A nanobody against a bacterial DUF4143 domain-containing protein

An arginine stands out at this site, reaching from a loop beside a mostly hydrophobic surface of strands and helices. It belongs to a bacterial DUF4143 domain-containing protein, of which our target may be a single domain. The binder is a 114-residue nanobody. All structures and effects here come from a prediction model rather than measurement, and real binding may differ.

Target: MVSAPEGTHASYWRTSGGAEIDLLLELPVGERWAIEIKRSLAPSPSRDFHKACDDLKPQHRFVVYPGSERFPVRAGAEAIPPVILAAELTALRK

Starting nanobody: DVQLQESGGGLVQAGGSLRLSCAASGSTSSILSMGWWRQAPGKEREFVARILLYVIPELADSVKGRFTISIDSAENTLALQMNRLKPEDTAVYYCFADAERRYWGQGTQVTVSS

Folding the sequences together gives this model.
Amino acid sequence: MVSAPEGTHASYWRTSGGAEIDLLLELPVGERWAIEIKRSLAPSPSRDFHKACDDLKPQHRFVVYPGSERFPVRAGAEAIPPVILAAELTALRK
Amino acid sequence: DVQLQESGGGLVQAGGSLRLSCAASGSTSSILSMGWWRQAPGKEREFVARILLYVIPELADSVKGRFTISIDSAENTLALQMNRLKPEDTAVYYCFADAERRYWGQGTQVTVSS
């Protein structure tokens, strides 16, 4: 099984106001990674994602998309290809 | 574009095991998730399992504890280990990959006899 660090919990997050995060990772050291998943090659994080992240205050905000390069986007988020995000998670396993 | 090739289906007695494989080729670096759906005759297609972002497995409640999903990210080969098979697991199993759109394999038949 390919996996993130042991003890990592994955969930979807939805506020009562309808804001949502497609994937919230809770790592064993207490870090939270908020992830929005887009199919666009020109990704932009949604307003709902930003609102949910303002409430959650995650350590990392990612917009995962089917491109080839990572780059910063608005509000402290990073656009990131899935293979690069996977490599980041795998690297946290010691 | 992504092309998917399934293998490993067949006939097995109840209680037995099978391992399905799905090899992805083409623009595989853009794959957001890979997984399996199944469809029995006369029934709607049913989610079985997926791996999101190469590292996060999700399994349907009906197969948890019996099926295990894994991916070799270097080879982009998805595997579904199916243990303690039951007649109700009989279906055509379809591999899928989500990238800019969803891609499907042609399906592989799994038949579990009682």
């Amino acid at each position: 099984m390919v996996s993130a660090p042991e003890g990592t919990h994955a969930s979807y997050w939805r506020t009562s106001g309808g804001a949502e995060i497609d994937l919230l990772l809770e790592l064993p050291v207490g870090e939270r990674w908020a992830i929005e998943i887009k199919r666009s090659l020109a990704p932009s994080p949604s307003r709902d994602f930003h609102k949910a992240c303002d409430d959650l205050k995650p350590q990392h905000r990612f917009v995962v998309y089917p491109g080839s390069e990572r780059f910063p986007v608005r509000a402290g988020a990073e656009a990131i290809p899935p293979v690069i995000l996977a490599a980041e998670l795998t690297a946290l396993r010691k | 574009d992504v092309q998917l090739q399934e293998s490993g289906g067949g006939l097995v007695q109840a209680g037995g095991s099978l391992r399905l494989s799905c090899a992805a080729s083409g623009s595989t670096s853009s794959i957001l998730s890979m997984g399996w759906w199944r469809q029995a005759p006369g029934k709607e297609r049913e989610f079985v399992a997926r791996i999101l972002l190469y590292v996060i497995p999700e399994l349907a409640d009906s197969v948890k504890g019996r099926f295990t999903i894994s991916i070799d990210s270097a080879e982009n080969t998805l595997a579904l280990q199916m243990n303690r098979l039951k007649p109700e697991d009989t279906a055509v199993y379809y591999c899928f990959a989500d990238a800019e759109r969803r891609y499907w394999g042609q399906g592989t038949q799994v038949t579990v006899s009682s």

Numbering runs sequentially along each chain, not by an antibody scheme. At the start, the binder's CDR1 loop meets target I37, Y65, P66 and P82, CDR2 lays residues 52 to 56 across the hydrophobic surface, and CDR3 faces the arginine, target R39. Each variant is made from, and compared with, the working design, meaning the best one so far.

Variant 1. With R50I, the binder is expected to bind less tightly. R50, in CDR2, only grazes target Y12, and with isoleucine there the model cannot place the binder reliably. So faint a contact does not explain the loss, and the arginine stays.

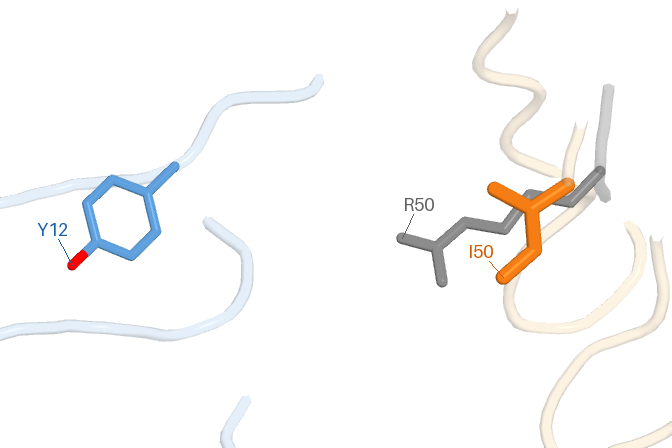
R50I near target Y12, with the old side chain in gray, the new one in orange and target residues in blue. In every panel, a dashed line is a polar contact in that particular model; the description keeps to bonds found in a majority of the models.

Variant 2. The model suggests that S30M/Y54M/D98Y leaves affinity lower than before. Binder S30 hydrogen-bonds to the backbone of target P66, Y54 rests on target P82, V83 and A86, and D98 forms a salt bridge with target R39. The replacements remove a hydroxyl, an aromatic ring and a charge from these three loops, and no dependable pose emerges. The blame cannot be divided, and none is kept.

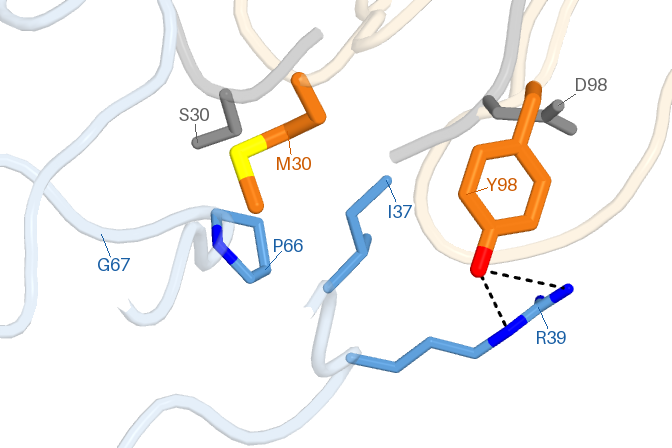
S30M and D98Y with target I37, R39, P66 and G67.

Variant 3. Think of L52G as a predicted downgrade to binding. L52, in CDR2, lies against target I37, and without it the binder's position becomes uncertain. Glycine has no side chain to cover that isoleucine and may also loosen the loop, so leucine remains.

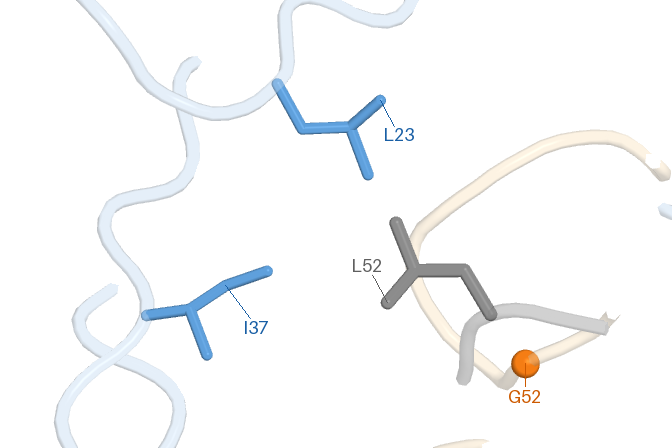
L52G, laid onto the earlier design's pose, with target L23 and I37.

Variant 4. With E58V, binding is expected to weaken. E58 sits in CDR2 and has no consistent contact with the target, yet the valine variant has no trustworthy docking arrangement. Contacts offer no explanation, and the glutamate is retained.

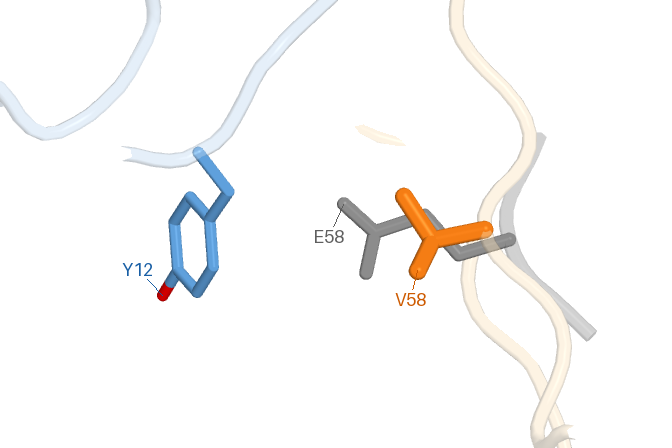
E58V with target Y12.

Variant 5. Y54D/V55A/D98N lowers the modelled affinity. Binder Y54 covers target P82, V83 and A86, and V55 touches target S3 and A86. The variant puts a charge by that nonpolar patch, shortens its neighbour and neutralizes the partner of target R39. Any of these could explain why it finds no settled pose, and all are dropped.

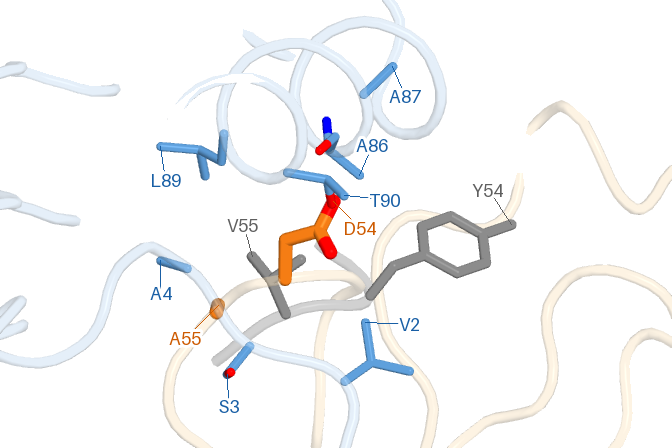
Y54D and V55A, laid onto the earlier design's pose, with target V2, S3, A4, A86, A87, L89 and T90.

Variant 6. Think of S30G as a predicted upgrade to binding. The CDR1 serine's hydrogen bond to target P66 disappears, and glycine only brushes target P66, G67 and P82. Over in CDR2, however, V55 gains contact with target L89 and I56 with target A10. A smaller, more flexible residue may let the whole binder seat better, outweighing a hydrogen bond. S30G enters the working design.

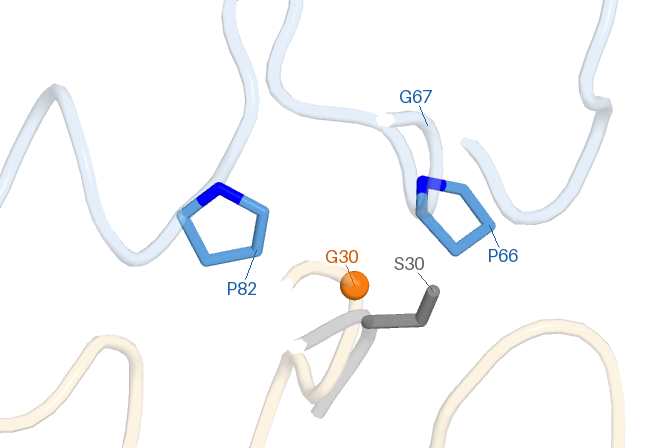
S30G with target P66, G67 and P82.

Variant 7. With L53V, the binder is expected to bind about as tightly as before. This CDR2 leucine contacts target I35 and V64, while valine contacts V64 and L85. Binder L32 also picks up target R39 and P66. It looks like an even trade of hydrophobic contacts, and the working design keeps leucine.

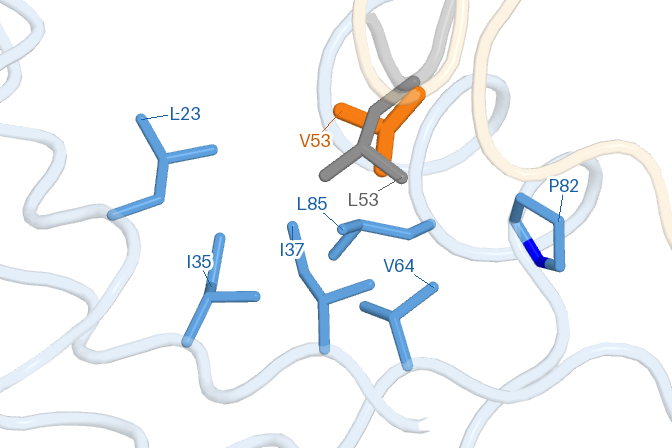
L53V with target L23, I35, I37, V64, P82 and L85.

Variant 8. The model suggests that G30D/L32F/L53V leaves affinity far lower than before, with no credible pose. L53V was neutral alone, so suspicion falls on CDR1. Aspartate adds size and charge near target P66, and phenylalanine may not fit where L32 nestles among target I37, V64, Y65 and P82. We cannot separate these possibilities, and the set is discarded.

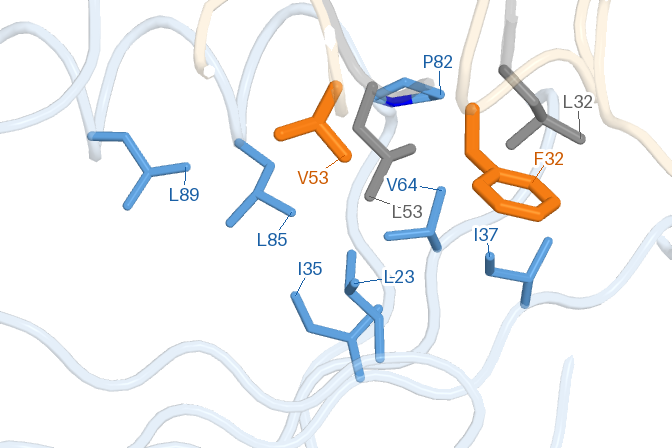
L32F and L53V with target L23, I35, I37, V64, P82, L85 and L89.

Variant 9. Think of S29K/L52W/Y54S as a large predicted downgrade. S29, in CDR1, lightly touches the target around G67 and P82, L52 meets target I37, and Y54 now spans target V2, P82, V83 and A86. The model cannot settle on a complex. Crowding by lysine or tryptophan is plausible, as is loss of the tyrosine's broad face, and nothing carries forward.

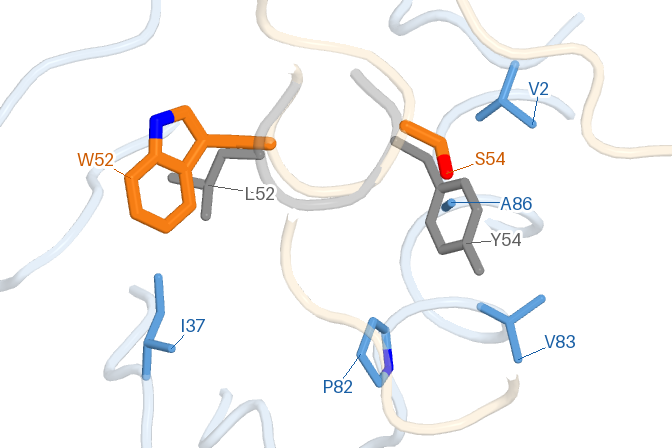
Y54S and L52W, laid onto the earlier design's pose, with target V2, I37, P82, V83 and A86.

Variant 10. With D98Y, the binder is expected to bind less tightly, and its placement becomes unreliable. This isolates one replacement from variant 2. Tyrosine is bulkier and cannot reproduce the salt bridge to target R39, so the charge pair probably helps anchor CDR3. D98 stays.

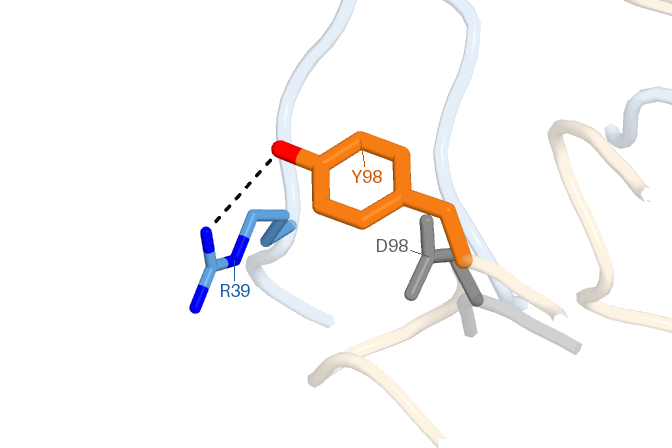
D98Y with target R39.

Variant 11. V55N leaves the computed affinity much lower than before. Binder V55 lies against target S3 and L89, whereas the asparagine variant yields no convincing pose. The two side chains are fairly close in size, which points to polarity: an amide would give up water without finding a partner on a leucine. Valine is retained.

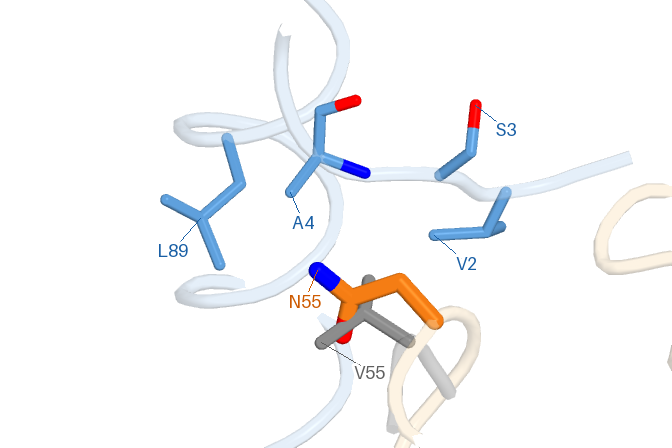
V55N, laid onto the earlier design's pose, with target V2, S3, A4 and L89.

Variant 12. Think of R102E as roughly neutral for predicted binding. R102, in CDR3, puts a positive charge near target R39, so reversing it sounds attractive. But the glutamate hardly reaches R39, and charges loosely associated in water often count for little. The working design is unchanged.

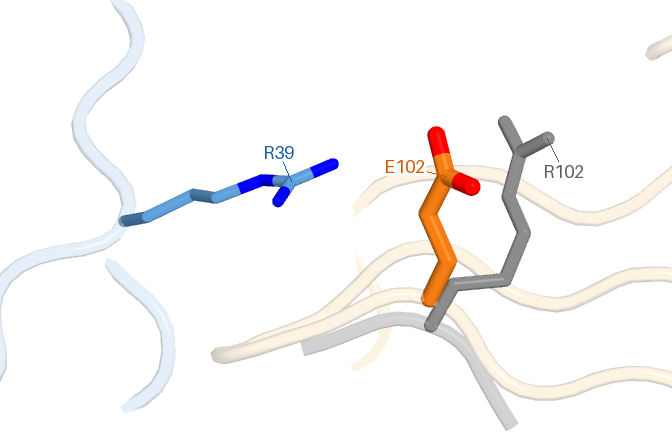
R102E with target R39.

Variant 13. With L53Q/Y54R/R101L, the binder is expected to bind far less tightly, and no reliable pose is found. Glutamine replaces the leucine on target I35 and V64, and arginine replaces the ring on target P82, V83 and A86. R101, in CDR3, only skims target R39. Polar groups on a hydrophobic surface are the likelier trouble, though no replacement is isolated. All three are set aside.

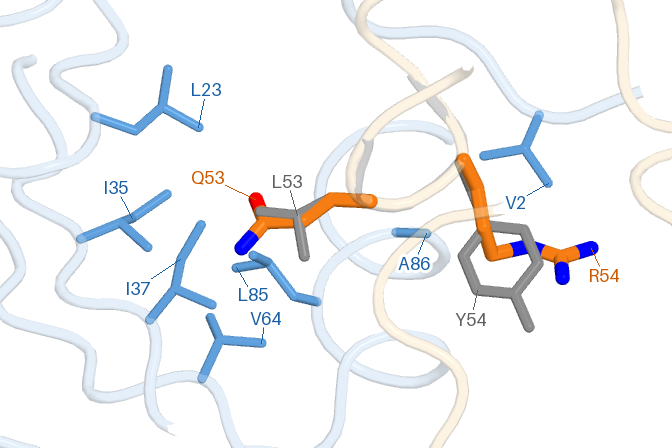
L53Q and Y54R, laid onto the earlier design's pose, with target V2, L23, I35, I37, V64, L85 and A86.

Variant 14. The model suggests that I31P/L53V/P57T leaves affinity higher than before. P31, like the isoleucine it replaces in CDR1, only grazes target P82. V53 trades target I35 for I37 and L85 while keeping V64, and T57 in CDR2 newly brushes target V2. Binder L32 loses target P82, but S29 gains backbone partners in target P66 and V83 and leans on G67. Adding one proline and removing another may reshape the loops. L53V alone was neutral, and no single replacement can claim the gain, so all three join the working design.

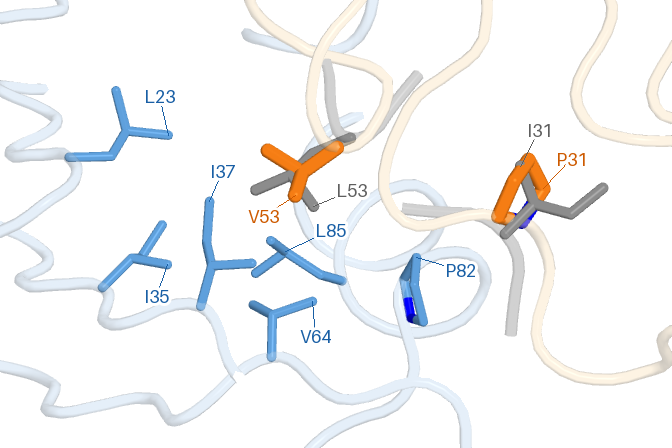
L53V and I31P with target L23, I35, I37, V64, P82 and L85.

Variant 15. Think of S29N as a downgrade in predicted binding. Binder S29 hydrogen-bonds to the backbone of target P66 and G67, and its own backbone bonds to that of target V83. Asparagine makes none of these bonds and simply rests on target G67 and S68. In CDR2, Y54 gains target V2 but loses its hydrogen bonds to target S3, and V53 loses target I37. The larger side chain probably shifts the binder, and it is not adopted.

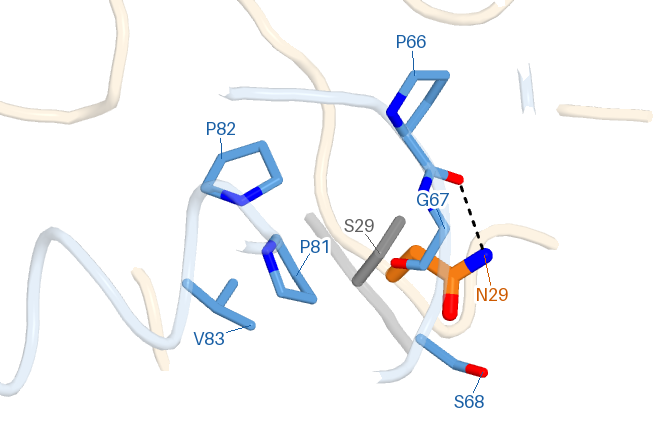
S29N with target P66, G67, S68, P81, P82 and V83.

Variant 16. With S29L/P31Y/L32M, binding is expected to be weaker. L29 loses the serine's hydrogen bonds and sits on target G67 and S68, much as asparagine did. Y31 still only skims target P82, and M32 keeps the leucine's partners. In CDR2, L52 and V53 both leave target I37, although V55 gains target S3 and I56 gains target L25. The resemblance to variant 15 suggests crowding at position 29 without proving it. The working design stands.

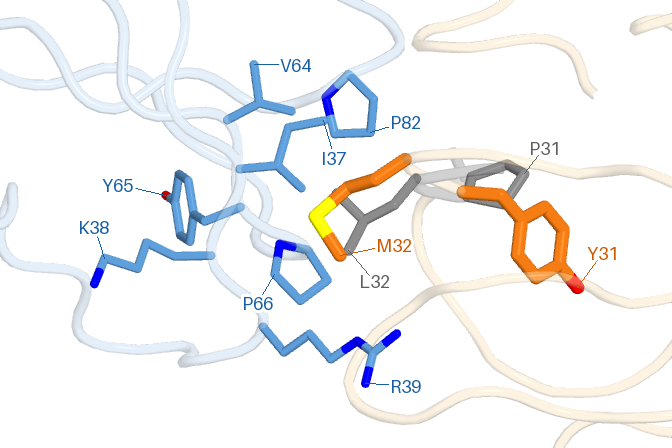
L32M and P31Y with target I37, K38, R39, V64, Y65, P66 and P82.

Variant 17. The model suggests that S29G raises affinity for the target. Glycine gives up the hydrogen bonds to target P66 and G67 but keeps the backbone bond to target V83, and binder T28 now reaches target S68. Y54 loses one backbone bond to target S3. Taken with asparagine and leucine, this implies that a close backbone approach matters more here than side-chain hydrogen bonding. S29G is kept.

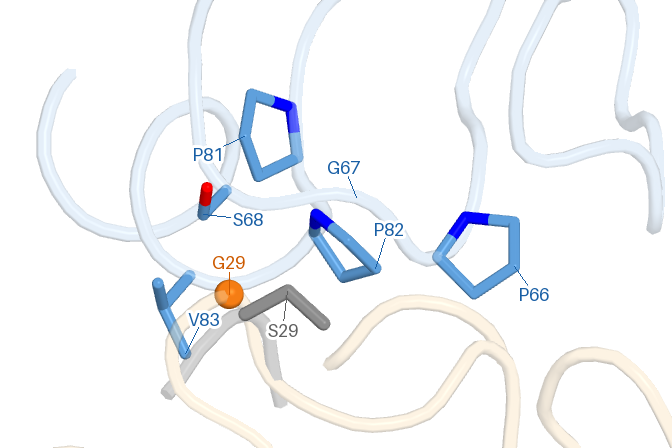
S29G with target P66, G67, S68, P81, P82 and V83.

The best design overall carries S29G/S30G/I31P/L53V/P57T. It is predicted to bind far better than the start, and the model is confident in its interface.

Final nanobody: DVQLQESGGGLVQAGGSLRLSCAASGSTGGPLSMGWWRQAPGKEREFVARILVYVITELADSVKGRFTISIDSAENTLALQMNRLKPEDTAVYYCFADAERRYWGQGTQVTVSS

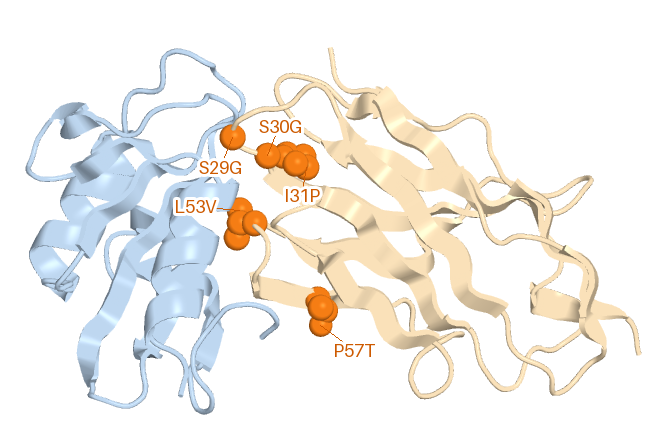
The whole final complex, with the target in pale blue, the binder in pale orange and the side chains that differ from the start as orange spheres.

What does this target want? The predictions favor a hydrophobic CDR2: L52 on target I37, valine or leucine at 53 against target V64, Y54 over target P82, V83 and A86, V55 on target M1 and L89, and I56 on target M1, A10 and L23. The backbones of Y54 and V55 add hydrogen bonds to target S3 and V2. In CDR1, the predictions favor glycine at 29 and 30, where the loop runs close to the target, with L32 set among target I37, R39, V64, Y65 and P66. In CDR3, they favor an acidic D98 paired with target R39, which also bonds to the backbone of binder A99.

The predictions argue against enlarging position 29, removing the side chain at 52, making 55 polar or putting tyrosine at 98. Larger residues at 30, an aromatic ring at 32, a polar residue at 53 and loss of the tyrosine at 54 also look risky, though these appear only in combinations. Reversing the charge at 102 brings no clear gain, and binder R50 and E58 are best left in place despite how little they touch the target.